A leucine on one of the target's helices sits at the heart of this site, ringed by aromatic side chains from the binder and bordered by acidic residues. The target is a winged helix-turn-helix domain-containing protein from Bacteroidia, possibly just one domain of it, and the binder is a nanobody.

Target: MYKQDIKINSDLIWNLLSDVNALSIEEIEELTGYNEKFIYMALGWLLKENKILLTEKHGILYVESLKSDYSEMYF

Starting nanobody: QVQLQESGGGLVQAGGSLRLTCALSERTSNIFFYGWFRQPPGKEREFVASLIASSGYTHYTDSVKGRFTISRDNAENTLYLQMNSLKTEDTAVYYCAAYEKGSGRYGRRIAYWGQGTQVTVSS

Structure prediction before any mutation:
Amino acid sequence: MYKQDIKINSDLIWNLLSDVNALSIEEIEELTGYNEKFIYMALGWLLKENKILLTEKHGILYVESLKSDYSEMYF
Amino acid sequence: QVQLQESGGGLVQAGGSLRLTCALSERTSNIFFYGWFRQPPGKEREFVASLIASSGYTHYTDSVKGRFTISRDNAENTLYLQMNSLKTEDTAVYYCAAYEKGSGRYGRRIAYWGQGTQVTVSS
């Protein structure tokens, strides 16, 4: 897996978050067709860019967008 | 409640083309994701293509890139899958799906699925 492929995968996940503020890992797998390893690599990219948070609720891991509230406010 | 109905499936020779159509029963701004999935014989349903409602961003599984095109016509409330250069490996039941944004930050989103249309590609 090349660095550019990780970036491309991260762009898809970021676009999924454009209309919703949070997605579970299972939802991301379903909506992208990516396996879990590729998802986590792409999430690492988004974390490095300060675009997302990972949150656990009731044993479920969610990917949350920062852009809709605080990320838009503070760029 | 949104109902989805696929059409356009059939029998086609390898190298041929088909265009699948998915009619949605209602217009709603609450859909964020449109997708095509397929279930090959004896296998689990797999992702084929997606279109994100707000941005128009499209994504394809590797095996169909450059051959399949997802598109949407808002005026007709219709999702399409143009399938070119078909291969025998593309044989499957094809399903369209639409996912709601949901009302809460967390929790299960409602997904609407069609009943499927059979695509059979012969050599």
């Amino acid at each position: 897996m090349y660095k550019q492929d990780i970036k491309i995968n991260s762009d898809l996940i970021w676009n999924l978050l454009s209309d919703v503020n949070a997605l579970s890992i299972e939802e991301i797998e379903e909506l992208t067709g990516y396996n879990e390893k590729f998802i986590y690599m792409a999430l690492g990219w988004l974390l490095k860019e300060n675009k997302i948070l990972l949150t656990e609720k009731h044993g479920i891991l969610y990917v949350e967008s920062l852009k809709s509230d605080y990320s838009e406010m503070y760029f | 409640q949104v109902q989805l109905q696929e059409s356009g499936g059939g029998l086609v020779q390898a190298g041929g083309s088909l265009r699948l159509t998915c009619a949605l029963s209602e217009r709603t701004s609450n859909i964020f994701f449109y997708g095509w999935f397929r279930q090959p014989p004896g296998k689990e349903r797999e992702f084929v293509a997606s279109l994100i409602a707000s941005s128009g961003y499209t994504h394809y599984t590797d095996s169909v890139k450059g051959r399949f095109t997802i598109s949407r016509d808002n005026a007709e409330n219709t999702l399409y899958l143009q399938m070119n250069s078909l291969k025998t490996e593309d044989t499957a039941v094809y399903y369209c799906a639409a996912y709601e944004k949901g009302s809460g930050r967390y929790g299960r989103r409602i997904a609407y699925w069609g009943q499927g249309t059979q695509v059979t590609v012969s050599s």

That leucine is the target's Leu31. Numbering runs sequentially along each chain rather than by an antibody scheme. Every structure here is a model, and every binding outcome is a prediction drawn from a modeled interface. Each mutant edits the nanobody and is compared with the parent sequence, the best design up to that point.

What does Ser50Asp do to binding?

Result: Greatly reduced binding is predicted. Ser50, in CDR2, grazes target Leu31, and with aspartate the model finds no reliable way to dock the binder. A charge is probably costly so close to a hydrophobic surface.

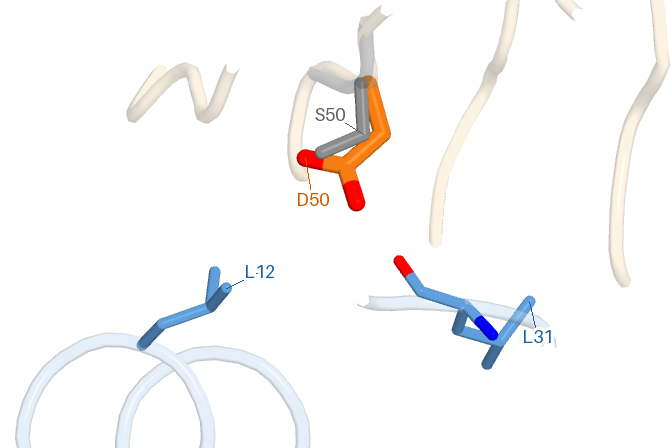
Ser50Asp overlaid on the parent's pose near target Leu12 and Leu31, with the old side chain gray, the new one orange and target residues blue. Only one of the repeated predictions is pictured each time, with dashes for its possible hydrogen bonds; the text follows the consensus of the predictions, so the two can differ.

Does Phe32Val give the target a stronger partner?

Result: Yes, a stronger one is predicted, and this becomes the parent sequence. In CDR1, valine keeps the phenylalanine's contacts with target Asp19 and Val20 but gives up Leu31. Binder Phe33 now reaches target Val20, Phe37 meets Glu30, and Ser50 hydrogen-bonds to the Leu31 backbone, though a few other contacts lapse. The smaller side chain may let its neighbors settle closer.

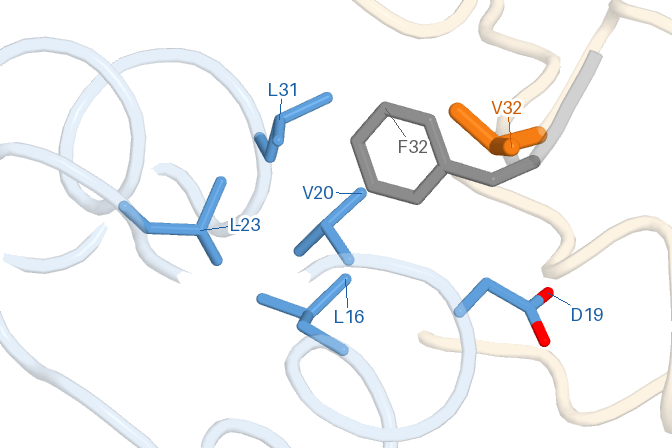
Phe32Val beside target Asp19, Val20 and Leu31.

With Ser54Trp/Tyr99Arg, is binding tightened or loosened?

Result: Much loosened, by the look of the model, which yields no trustworthy complex. In the parent, CDR2's Ser54 hydrogen-bonds to target Asp19, while CDR3's Tyr99 hydrogen-bonds to target Glu30 and lies against it and Leu31. Tryptophan may be too bulky, or arginine a poor cover for the leucine.

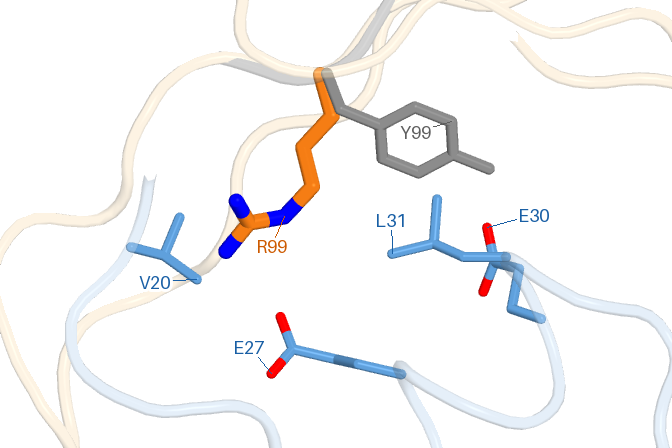
Tyr99Arg overlaid on the parent's pose near target Glu30 and Leu31.

Would Tyr57Val/Tyr106Ser hold the target more firmly?

Result: No, far less firmly, as modeled, with no dependable docking. Tyr57 in CDR2 covers target Leu12 and Asn15. Tyr106 in CDR3 spreads over target Ala22, Lys57, Tyr62 and Glu64, hydrogen-bonding to the last. Losing both rings plausibly strips support from two separate parts of the site.

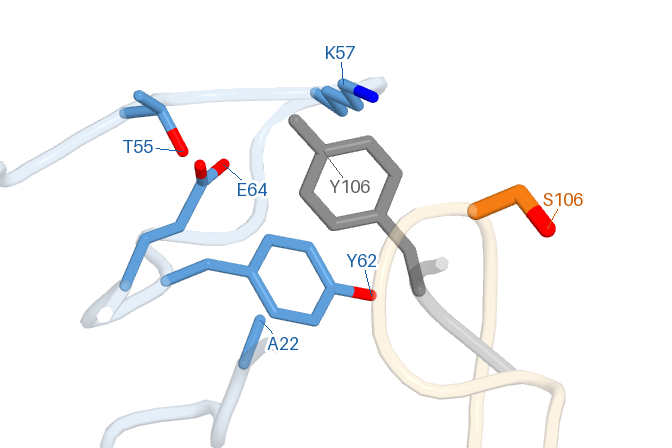
Tyr106Ser near target Ala22, Lys57, Tyr62 and Glu64.

Arg105Tyr/Tyr106Ile: keep or toss?

Result: Toss; predicted binding worsens. CDR3's Arg105 touches target Asn21 and forms a salt bridge with Glu64. Its tyrosine replacement leans on target Lys57 and Glu64 but offers no charge, and Ile106 makes no lasting contact. Moving the ring one position along apparently cannot replace the original pair.

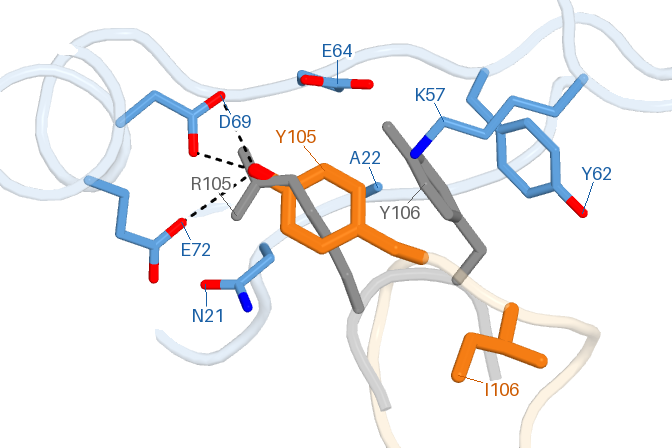
Arg105Tyr/Tyr106Ile near target Asn21, Lys57, Tyr62 and Glu64.

How does Ser54Gly/Tyr106Lys affect binding?

Result: Reduced binding is predicted. Gly54 still hydrogen-bonds to target Asp19, through its backbone. Lys106 only brushes target Tyr62, and binder Arg105 loses both Asn21 and the Glu64 salt bridge. The larger disruption is in CDR3, which suggests that the tyrosine also steadies its neighbor.

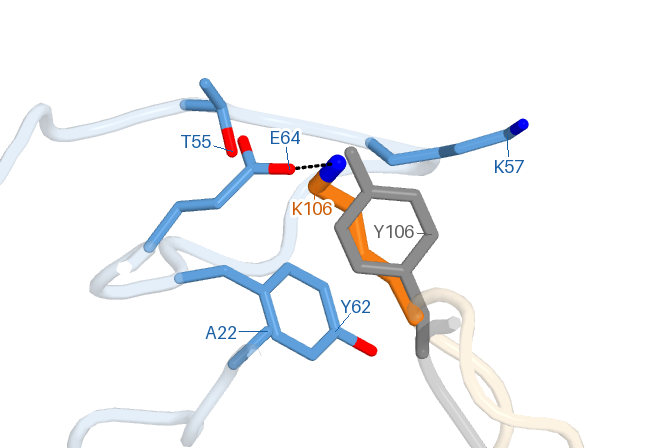
Tyr106Lys near target Lys57, Tyr62 and Glu64.

Is Arg108Tyr/Arg109Asn a stronger partner for the target?

Result: No, a much weaker one is predicted. These CDR3 arginines form salt bridges with target Glu26 and Glu27, respectively. Tyr108 instead hydrogen-bonds to target Ser24 and contacts Glu27, Ile60 and Tyr62. Asn109 hydrogen-bonds to Glu27 but lets go of Val20 and Ala22. The new contacts seemingly cannot offset removing both positive charges from an acidic patch.

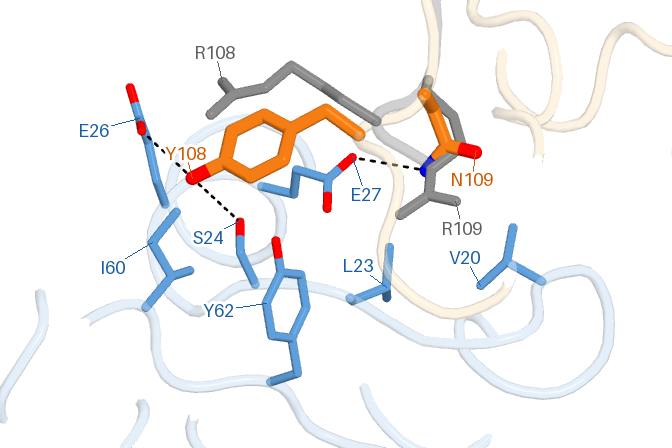
Arg108Tyr/Arg109Asn near target Ser24, Glu26, Glu27 and Tyr62.

Does Val32Thr/Tyr106Arg tighten or loosen binding?

Result: It loosens it sharply in the prediction, leaving no convincing complex. Threonine puts a hydroxyl where valine meets target Asp19 and Val20, and arginine replaces the ring lying across target Lys57, Tyr62 and Glu64. A possible charge pair with Glu64 does not rescue this combination.

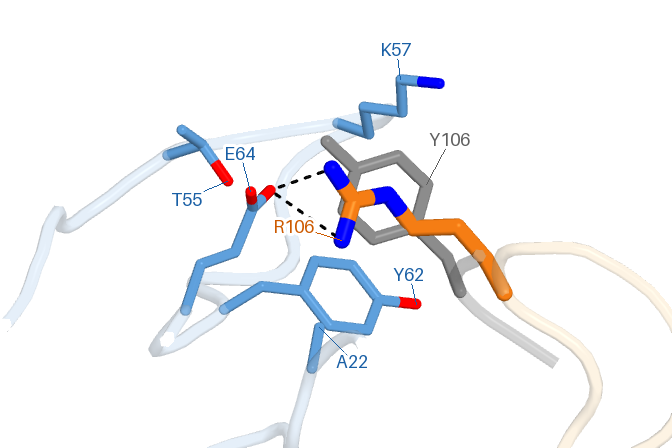
Tyr106Arg near target Lys57, Tyr62 and Glu64.

With Ser29Ala/Ser50Leu, would the binder hold on more firmly?

Result: Yes, more firmly, as modeled, and both edits enter the parent sequence. Position 29 in CDR1 has no stable target contact before or after. Leu50 trades serine's hydrogen bond to the target Leu31 backbone for light contact with Leu12, Leu16 and Leu31, and binder Gly107 gains a backbone hydrogen bond to target Tyr62. A nonpolar side chain among leucines would fit the aspartate result, though Ala29 may also contribute.

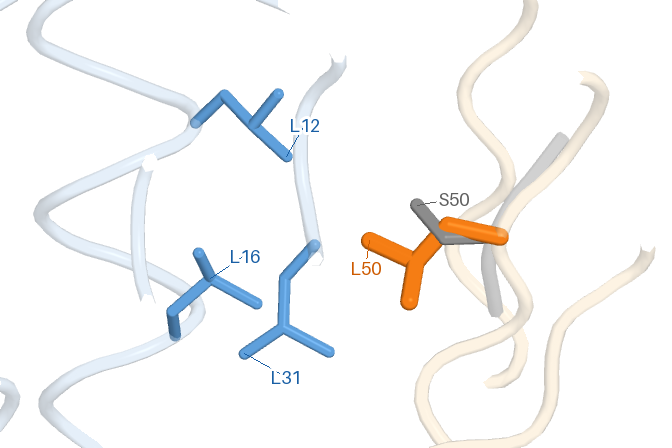
Ser50Leu beside target Leu12, Leu16 and Leu31.

Lys101Pro/Arg109Val: keep or toss?

Result: Keep; predicted binding improves, and both CDR3 edits join the parent sequence. Pro101, like lysine, just skims target Asp19 and Val20. Val109 gives up the target Glu27 salt bridge and the contacts with Val20 and Ala22, but rests against Glu27 and keeps the backbone hydrogen bond to it. Binder Arg108 now touches Glu27 too. The contacts do not clearly explain the gain; proline may stiffen the loop.

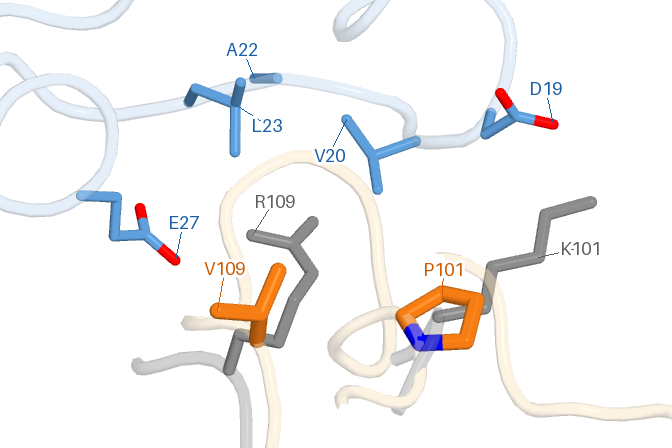
Lys101Pro/Arg109Val near target Asp19, Val20 and Glu27.

What is the binding consequence of Arg108Leu?

Result: Reduced binding is predicted. Arg108 now forms salt bridges with target Glu26 and Glu30 while lying along Glu27. Leucine preserves only the Glu27 contact, so this lone edit points to the value of a positive charge here.

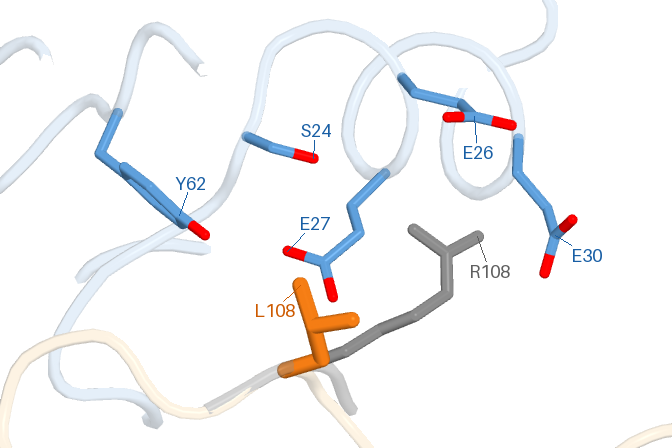
Arg108Leu beside target Glu26, Glu27 and Glu30.

Does Pro101Leu/Arg105Thr make a stronger partner?

Result: No, a weaker one is predicted. Leu101 sits more fully against target Val20, but Thr105 loses the Glu64 salt bridge and only grazes target Asn21. Binder Arg108 also loses its contacts with all three glutamates, while Trp113 picks up target Glu30. Either edit might have shifted the loop.

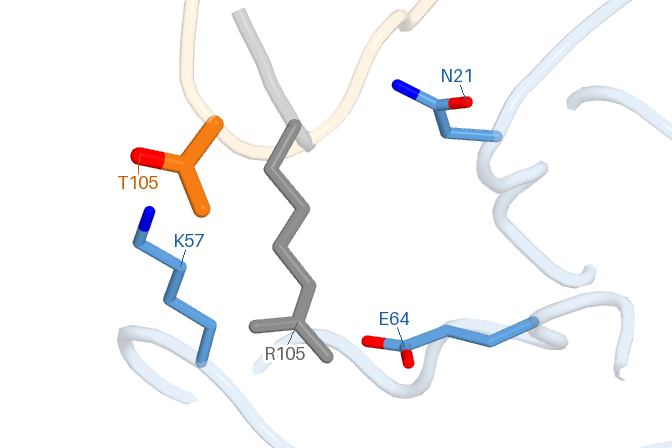
Arg105Thr near target Asn21, Lys57 and Glu64.

With Tyr99Ser/Val109Gln, does the grip tighten or loosen?

Result: It loosens, going by the model. Ser99 loses target Glu30 and scarcely reaches Leu31, and Gln109 retains only the backbone hydrogen bond to target Glu27. Binder Phe33 and Phe37 also lose touch with target Asp19 and Glu30, respectively, suggesting a slacker fit overall.

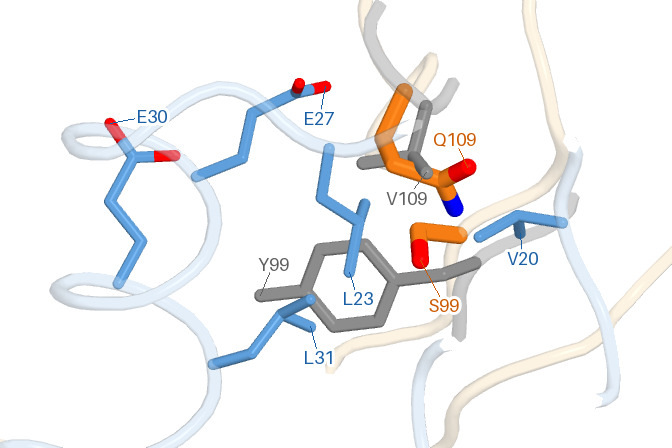
Tyr99Ser/Val109Gln near target Glu27, Glu30 and Leu31.

Would Phe33Lys/Tyr99Trp hold the target more firmly?

Result: No, far less firmly, as predicted, and no credible bound arrangement emerges. Phe33 in CDR1 covers target Leu16, Asp19, Val20 and Leu31, a largely nonpolar surface that probably suits lysine badly. Tryptophan keeps a ring at 99 but lacks the hydroxyl for target Glu30.

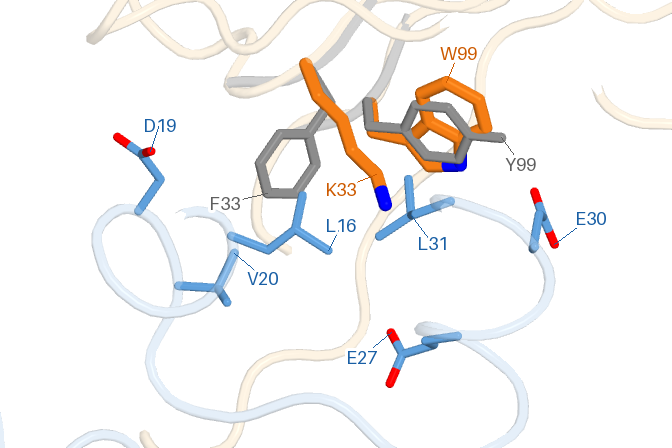
Phe33Lys/Tyr99Trp overlaid on the parent's pose near target Leu16, Val20, Glu30 and Leu31.

Ile52Leu/Tyr99Asn: keep or toss?

Result: Toss; predicted binding worsens greatly, and the docking becomes uncertain. Ile52 in CDR2 nestles against target Asn15 and Leu16, where leucine's different branching may fit poorly. Asparagine is probably too short to match tyrosine's reach to target Glu30 and Leu31.

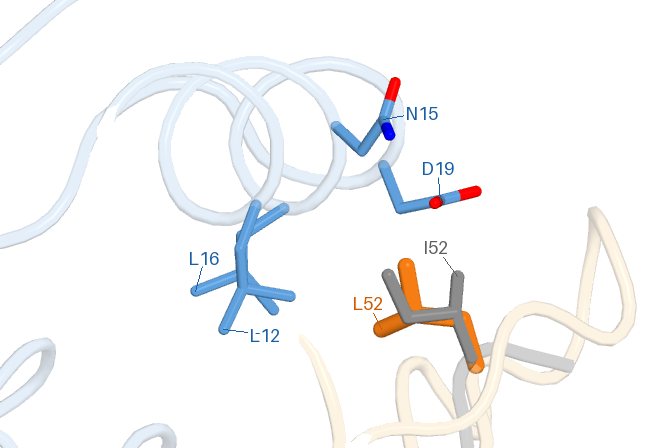
Ile52Leu overlaid on the parent's pose near target Asn15 and Leu16.

What happens to binding with Val32Gly/Tyr57Ser?

Result: Greatly reduced binding is predicted, with no reliable placement of the binder. Val32 rests on target Asp19 and Tyr57 on target Leu12. Both replacements remove nonpolar bulk, presumably leaving that helix poorly covered.

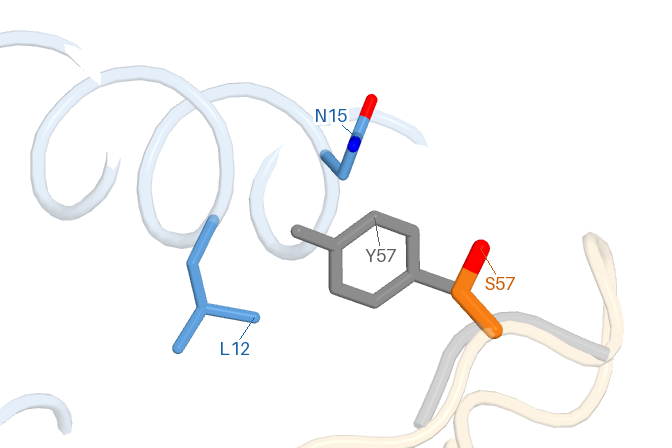
Tyr57Ser overlaid on the parent's pose near target Leu12 and Asn15.

Does Tyr99Gly give the target a stronger partner?

Result: No, a weaker one is predicted. Glycine loses the hydrogen bond to target Glu30 and the cover over Glu30 and Leu31. Binder Phe33 also slips off target Asp19, and Val109's packing against target Glu27 lapses. This lone edit suggests that the tyrosine both grips the target and supports nearby contacts.

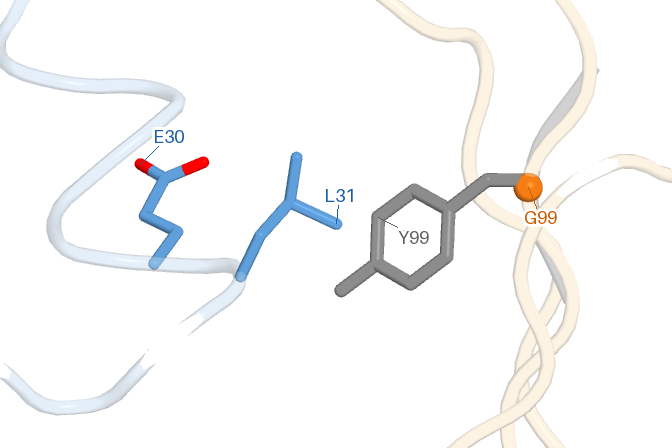
Tyr99Gly beside target Glu30 and Leu31.

Is binding tightened or loosened by Phe33Glu/Arg105Glu?

Result: Much loosened, to judge by the model, which cannot settle on a complex. Glu33 replaces the ring over the target's leucines with a negative charge near Asp19. Glu105 puts a like charge where arginine paired with target Glu64. Repulsion is plausible at both spots.

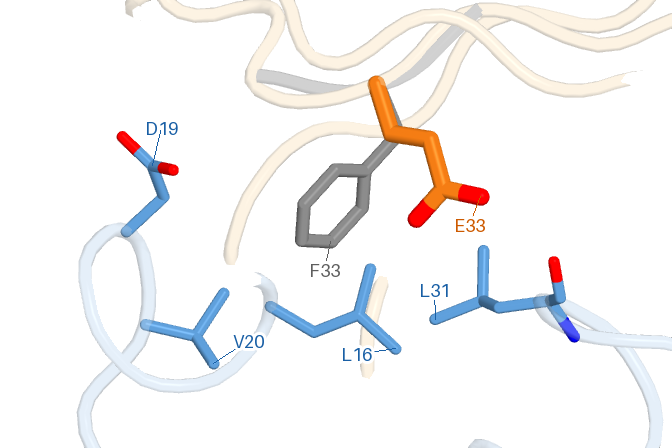
Phe33Glu overlaid on the parent's pose near target Leu16, Asp19 and Leu31.

With Tyr57Gly/Tyr99Arg, would the binder hold on more firmly?

Result: No, far less firmly, in a prediction that gives no dependable docking. The rings covering target Leu12 and Leu31 disappear together. Arginine could in principle pair with target Glu30, but neither mutant containing it at 99 fares well.

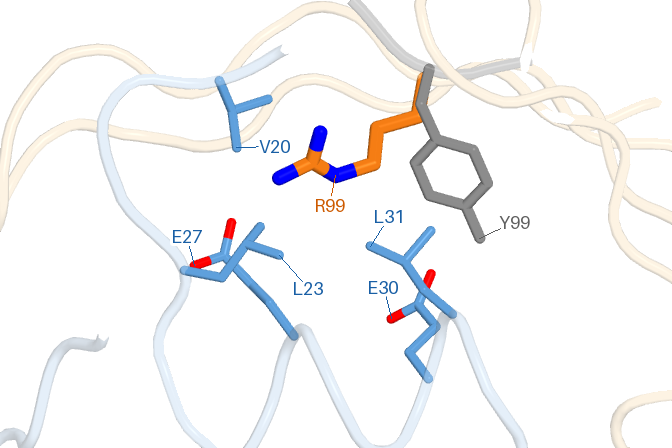
Tyr99Arg overlaid on the parent's pose near target Glu27, Glu30 and Leu31.

The best design overall carries Ser29Ala/Phe32Val/Ser50Leu/Lys101Pro/Arg109Val. It is predicted to bind far better than the start, with a confidently modeled interface.

Final nanobody: QVQLQESGGGLVQAGGSLRLTCALSERTANIVFYGWFRQPPGKEREFVALLIASSGYTHYTDSVKGRFTISRDNAENTLYLQMNSLKTEDTAVYYCAAYEPGSGRYGRVIAYWGQGTQVTVSS

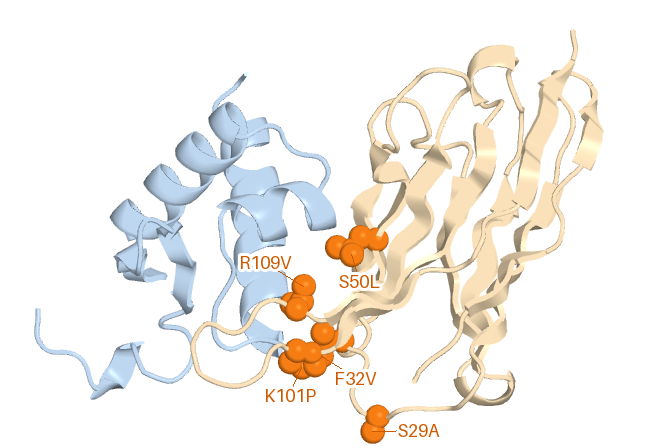
The final complex, with the target pale blue, the binder pale orange and side chains that differ from the start as orange spheres.

What does this target want from a binder? The predictions favor nonpolar cover for its Leu12, Leu16, Val20 and Leu31, supplied by binder Phe33, Phe47, Ile52, Tyr57 and His59. They prefer valine to phenylalanine at binder position 32, and accept leucine at 50. Binder Tyr99 offers both a ring for target Leu31 and a hydroxyl for Glu30, while Ser54 hydrogen-bonds to target Asp19.

In CDR3, they favor Arg108 facing target Glu26 and Glu30, and Arg105 with Tyr106 around target Glu64, although those two are never changed alone. Not every salt bridge is needed, since Val109 does well alongside Pro101. The changes to avoid, on these predictions, are a charge at binder position 33, an acid at 50, loss of the arginine at 105 or 108, and replacement of the tyrosine at 57, 99 or 106. Of these, only the lessons at 50, 99 and 108 rest on single edits.